Scientist: The target is a DUF3846 domain-containing protein from Lachnospiraceae, possibly just one domain of it: MVKTIKITTGNQISIVELLDWSLKEKAKAIGAEYLEVVRTKRMYDFFGDMVVMLIDDSGFAENKPVNPVASYFYGVDEHGGIIAGDILLGMERSPYNFPLKHPEAVKRLLMERFPSLWEV

The starting binder is a nanobody, numbered sequentially along its chain: QVQLQESGGGLEQPGGSLRLSCATSGVISSVFAMGWYRQAPGKQRELVATFILKIKITYADFVEGRFTISRDNAKNTVYLQMNGLRPEDTAVYYCHASGIDLERITEVNYWGQGTQVTVSS

Structure prediction before any mutation:
Amino acid sequence: MVKTIKITTGNQISIVELLDWSLKEKAKAIGAEYLEVVRTKRMYDFFGDMVVMLIDDSGFAENKPVNPVASYFYGVDEHGGIIAGDILLGMERSPYNFPLKHPEAVKRLLMERFPSLWEV
Amino acid sequence: QVQLQESGGGLEQPGGSLRLSCATSGVISSVFAMGWYRQAPGKQRELVATFILKIKITYADFVEGRFTISRDNAKNTVYLQMNGLRPEDTAVYYCHASGIDLERITEVNYWGQGTQVTVSS
């Protein structure tokens, strides 16, 4: 069992448990068939570490709802793109990714920095 | 904030054509989608056509190939070319934009004032 963070299109944040860190289990957690790993300068500046988003690479084509938190971290005002669908947070040490080391601390950081954002 | 202004509505005969225009102004860097909705009296507002990310176009089924959405990026203007007009196309047509509010990290929607399209029966 591994733990990480899921952020929904409805601005819900949760710590999720996956059976393992396989592609199958990560994709299942967000209802995706294939994943893309996204890291931006805004994410690095915010987290101070190699935190990445794992996204549905077909979410836009499949008309999934916009994910406002993911689109903010993507840099919608700088890159002109959005992220659609639910996402996971993970870590990257190129060329590999792995679950968050401290998902409780990362969730606390997000909730403290955006105290009015999250839906219960 | 984004401001939207429609023009080009009017009265037309069945089978006729109109071109609607929507000019945008304000802080447009966070806008990711623009399109057209319509609302007839006593009915719910419904999607007609939308651009997403300036590349993905979606039309409602009732359009049946009669309308075409387009844009002029230099003028920050989106158009709806309406051909083969029918009496059931009679409605107020609204320009719409979706964006991300970068301070609240939430999706926001902007609406124009609407332009009347009337197709005689």

What does the site look like?

Colleague: Structures and outcomes here are all computed, with a model's score for the interface standing in for binding measurements. The target offers helical residues, including Phe60, Pro68, Val69, Tyr72 and Val76, alongside loop residues such as Val66, Gly80, Ile82 and Phe114. The binder's CDR2 meets Phe60, CDR1 meets Val66 and Ile82, and CDR3 lies around Pro68. Each mutant is compared with the reference, the best design so far.

Scientist: Take the binder's Phe32 to Trp with Ile52 to Leu. Phe32, in CDR1, rests on the target's Val66 and Ile82, and Ile52, in CDR2, on its Phe60.

Colleague: The mutant ranks lower, and its docking is uncertain. Tryptophan may be too bulky there, but the swaps aren't separated.

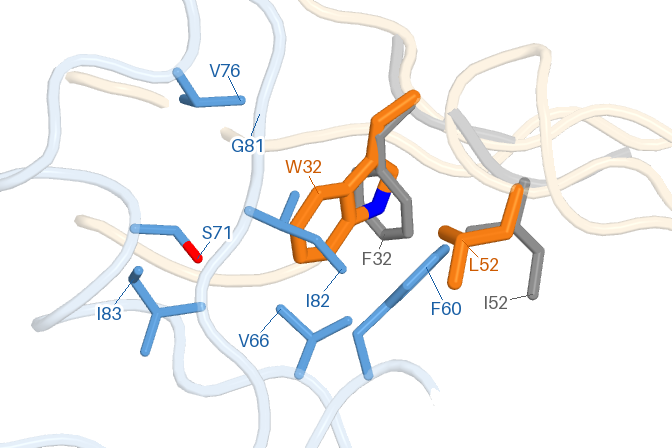
Phe32 to Trp and Ile52 to Leu, overlaid on the earlier pose near Phe60, Val66 and Ile82, with old side chains gray, new ones orange and target residues blue. Only one of the repeated predictions is pictured each time, with dashes for its possible hydrogen bonds; the text counts only contacts that most of the models share.

Scientist: What about Ile52 to Leu with Leu53 to Ile? Leu53 lies against the target's Phe60, Gly81 and Ile82.

Colleague: They score about level with the reference, which stays. Both positions largely let go, while the binder's Lys54 hydrogen-bonds to the target's His79 backbone and its Ile55 reaches Phe60, perhaps compensating.

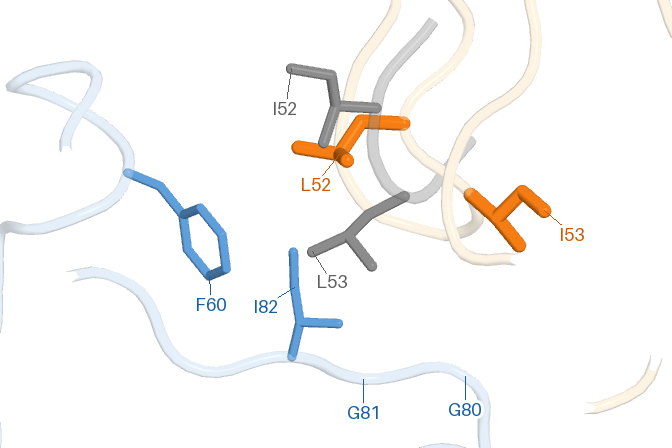
Ile52 to Leu and Leu53 to Ile near the target's Phe60, Gly81 and Ile82.

Scientist: And Val31 to Ile with Ile105 to Val? Val31 has no lasting contact, while Ile105, in CDR3, sits among the target's Pro68, Val69, Tyr72, Phe114 and Leu117.

Colleague: That is a poorer predicted binder, with no reliable placement. Valine may underfill that hydrophobic pocket, though Val31 changes too.

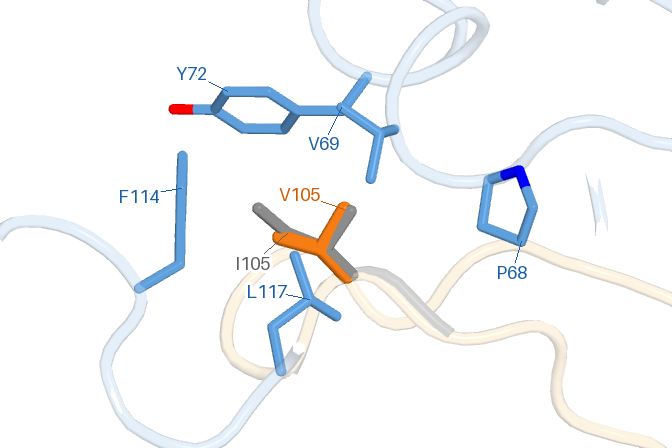
Ile105 to Val among the target's Pro68, Val69, Tyr72, Phe114 and Leu117.

Scientist: Suppose we try Ile52 to Thr, beside the target's Phe60, and Thr106 to Ile, where threonine grazes its Pro68.

Colleague: The ranking is essentially unchanged, so neither is kept. Thr52 still meets Phe60, and Ile106 only brushes Asn11 and Pro68. Threonine, branched like isoleucine, seems an adequate stand-in.

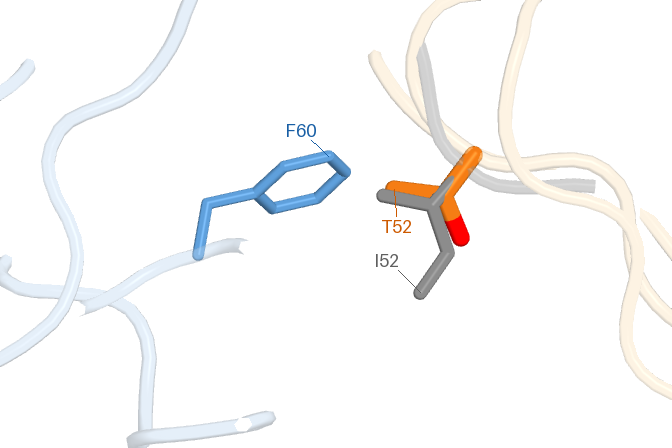
Ile52 to Thr beside the target's Phe60.

Scientist: How does Leu102 to Val fare? That CDR3 leucine leans on the target's Asp77.

Colleague: It is inferior by the score, and the model cannot place it confidently. Leucine's extra reach probably matters.

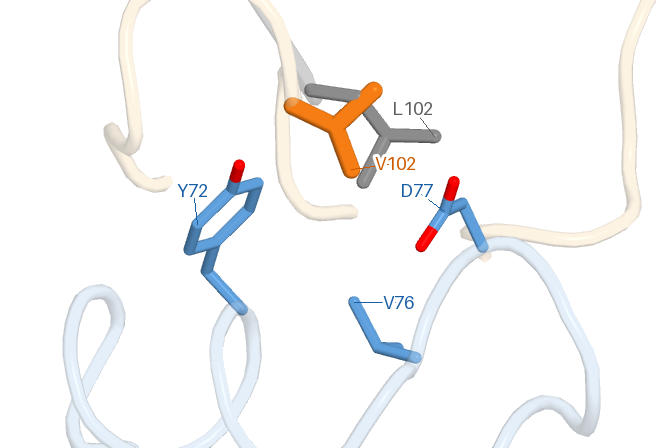
Leu102 to Val near the target's Tyr72, Val76 and Asp77.

Scientist: Then Leu53 to Ser, where leucine covers the target's Phe60, Gly81 and Ile82?

Colleague: It ranks far higher and becomes the reference. Ser53 keeps Phe60 and hydrogen-bonds to the Gly80 backbone. A small hydroxyl plausibly suits the accessible backbone of this glycine loop. Elsewhere, the binder's Arg104 gains a hydrogen bond to Ser116 and its Glu107 meets Val66, although Ile105 loses Leu117.

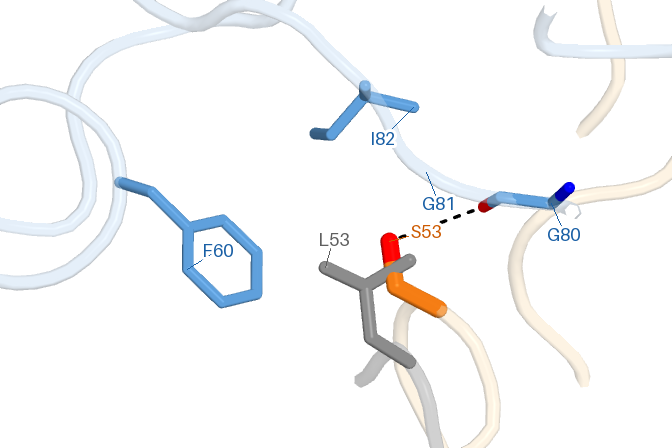
Leu53 to Ser beside the target's Phe60, Gly80, Gly81 and Ile82.

Scientist: Consider Arg104 to Ser with Ile105 to Tyr. Arg104 has that Ser116 bond, and Ile105 occupies its pocket while its backbone bonds to the target's Asn11.

Colleague: This is a much poorer predicted binder, without a dependable pose. Tyrosine may overfill the pocket, or the loop may need arginine.

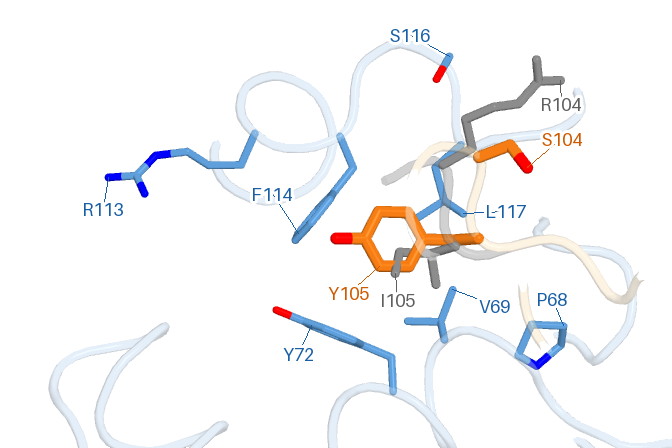
Arg104 to Ser and Ile105 to Tyr near the target's Tyr72, Phe114 and Ser116.

Scientist: What of Phe32 to Tyr, over the target's Val66 and Ile82, with Ile105 to Pro in that same pocket?

Colleague: The pair is superior by the score and carries forward. Tyr32 retains both contacts. Pro105 keeps the pocket and the Asn11 bond, adding a backbone bond to Ser116. The binder's Leu102 gains Tyr72, and its Arg104 pairs backbone to backbone with Ser116. Proline may brace the loop, though tyrosine could contribute too.

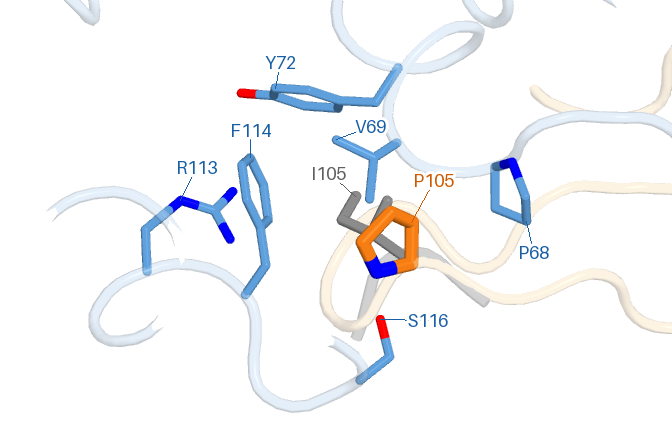
Ile105 to Pro among the target's Pro68, Val69, Tyr72, Phe114 and Ser116.

Scientist: Now Lys54 to Arg with Glu107 to Ile. Lys54 skims the target's His79, and Glu107 lies on its Val66.

Colleague: Together they are predicted to stabilize the complex, giving a new reference. Arg54 holds no consistent contact, while Ile107 spans Val66 and Pro68. Replacing a charge with hydrocarbon on a nonpolar patch is the likelier cause, though it isn't isolated.

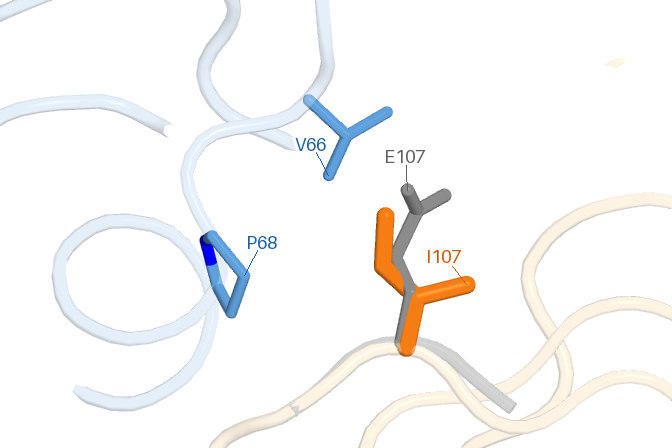
Glu107 to Ile beside the target's Val66 and Pro68.

Scientist: And Ser30 to Thr with Ser53 to Asn? Ser30 lightly touches the target's Val76 and Asp77, and Ser53 has Phe60 and the Gly80 bond.

Colleague: That mutant ranks lower. Thr30 just brushes Asp77, and Asn53 keeps Phe60 but bonds to the Gly81 backbone instead. The longer side chain may fit the loop less neatly, if threonine isn't responsible.

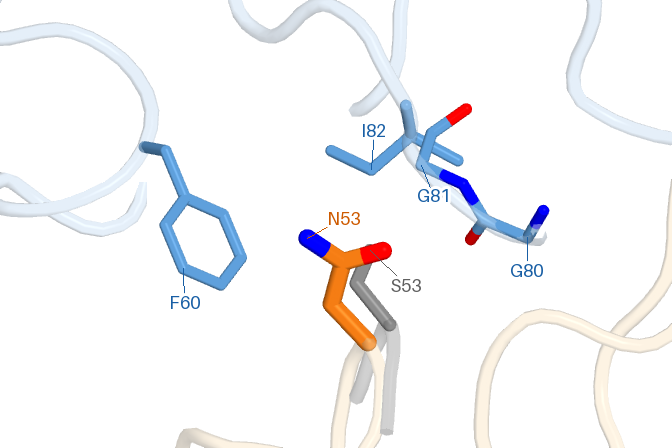
Ser53 to Asn near the target's Phe60, Gly80 and Gly81.

Scientist: What happens with Ile107 to Trp, where isoleucine bridges the target's Val66 and Pro68?

Colleague: It is predicted to destabilize the complex greatly. Trp107 holds only Val66, the binder's Tyr32 loses Val66, and its Ile52 and Ile55 lose Phe60. The large ring seems to pry the neighboring loops away.

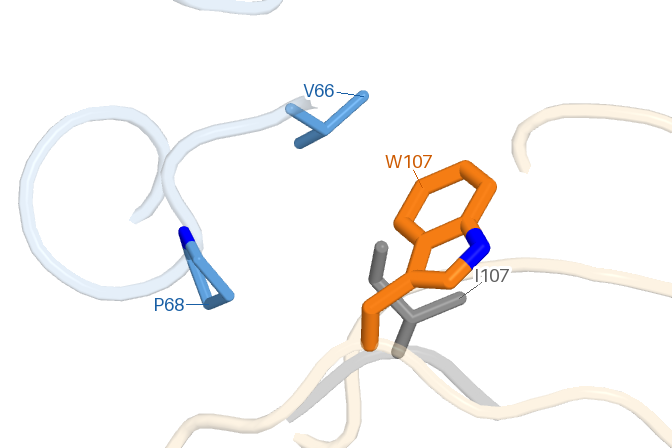
Ile107 to Trp beside the target's Val66 and Pro68.

Scientist: Take Ser29 to Thr with Tyr32 to Thr. Ser29 grazes the target's Val76 and Asp77, and Tyr32 covers its Val66 and Ile82.

Colleague: The result is inferior by the score. Thr29 remains marginal, and Thr32 reaches only Ile82, suggesting that a ring is needed to span both residues.

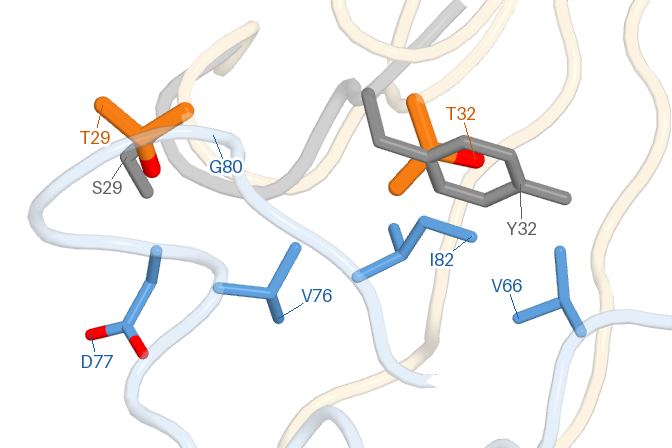
Ser29 to Thr and Tyr32 to Thr near the target's Val66, Val76, Asp77 and Ile82.

Scientist: How about Leu102 to Asp with Glu103 to Arg? Leu102 rests on the target's Tyr72 and Asp77, while Glu103 skims its Arg113 and Phe114.

Colleague: They make a poorer predicted binder. Asp102 hardly reaches Tyr72, and Arg103 only grazes Tyr72 and Phe114. The binder's Ile100 gains Ser71, but Ser53 loses its Gly80 bond. Both swaps put like charges near each other, which may add to the cost of lost packing.

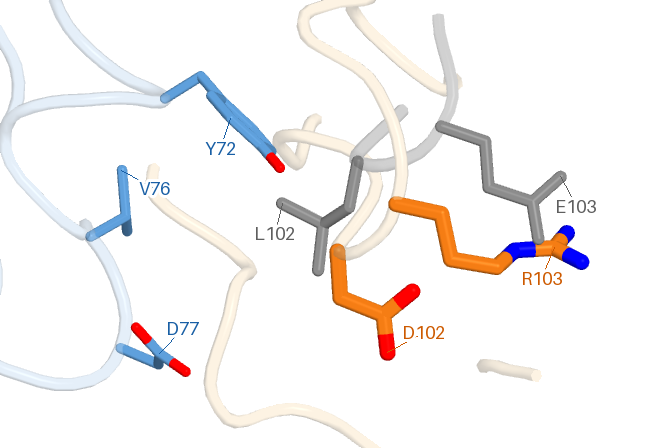
Leu102 to Asp and Glu103 to Arg near the target's Tyr72, Val76 and Asp77.

Scientist: And Ile52 to Phe with Pro105 to Val? Ile52 touches the target's Phe60, and Pro105 fills its pocket, now including Leu117, and bonds to Asn11.

Colleague: This ranks lower, even though Phe52 adds Val66 and Ile82. Val105 keeps the Asn11 bond but loses Leu117. The extra contacts don't pay for whatever is lost, possibly proline's rigidity.

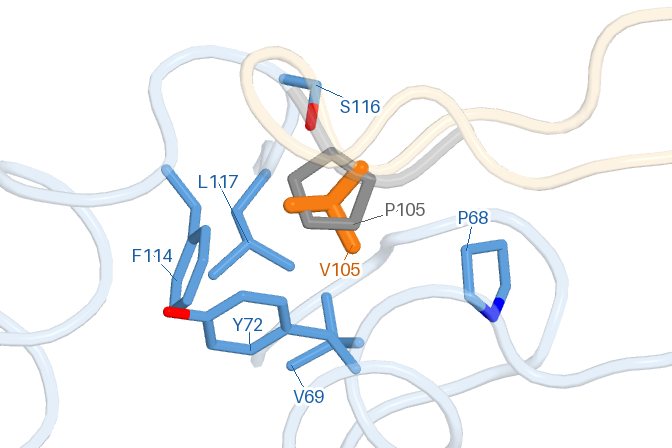
Pro105 to Val among the target's Pro68, Val69, Tyr72, Phe114 and Leu117.

Scientist: What about Ile100 to Ser? That CDR3 isoleucine sits on the target's Pro68 and Val76.

Colleague: It is far inferior by the score, with no trustworthy pose. Serine presumably leaves this hydrophobic surface uncovered.

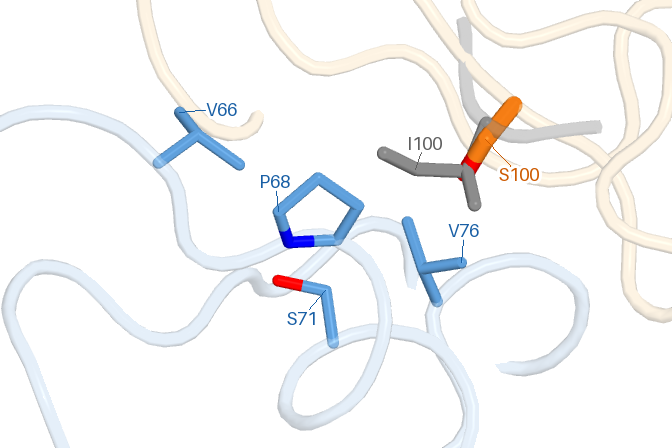
Ile100 to Ser, overlaid on the earlier pose near the target's Pro68, Ser71 and Val76.

Scientist: And Pro105 to Val alone, starting from the same pocket contacts and Asn11 bond?

Colleague: It ranks far lower. Val105 touches all five pocket residues but loses the Asn11 bond, while the binder's Ser30 gains Asp77. Since the earlier Val105 mutant keeps that bond and still falls, proline's hold on loop shape is a likelier common explanation.

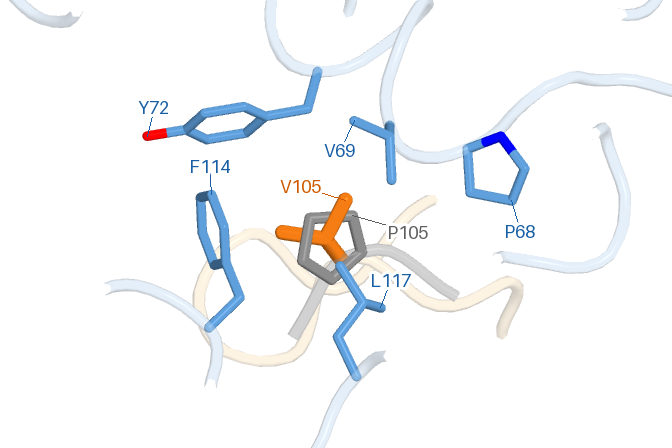
Pro105 to Val beside the target's Pro68, Val69, Tyr72, Phe114 and Leu117.

Scientist: Which design comes out best overall?

Colleague: The one carrying Tyr32, Ser53, Arg54, Pro105 and Ile107. It is a far better predicted binder than the start, with a confidently modelled interface: QVQLQESGGGLEQPGGSLRLSCATSGVISSVYAMGWYRQAPGKQRELVATFISRIKITYADFVEGRFTISRDNAKNTVYLQMNGLRPEDTAVYYCHASGIDLERPTIVNYWGQGTQVTVSS

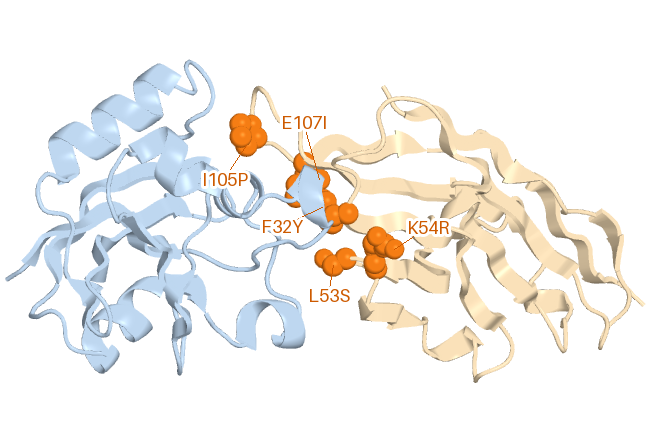
The final complex, with the target pale blue, the binder pale orange and side chains that differ from the start as orange spheres.

Scientist: So what does this target want?

Colleague: The predictions favor moderately sized hydrophobic side chains in CDR3: Ile100 on the target's Pro68 and Val76, Leu102 on Tyr72 and Asp77, Pro105 in the pocket beside Phe114, and Ile107 across Val66 and Pro68. They also favor a ring such as Tyr32 over Val66 and Ile82, and Ser53 bonding to the Gly80 backbone. The binder's Ile52, Ile55 and Lys56 surround the target's Phe60, with Lys56 also hydrogen-bonding to that residue's backbone and to Asn63, while Arg104 bonds to Ser116. They argue against shrinking binder positions 100 or 102, valine at 105 and tryptophan at 107. With less certainty, because those swaps come paired, they disfavor threonine or tryptophan at 32, asparagine at 53, an acid at 102 and tyrosine at 105.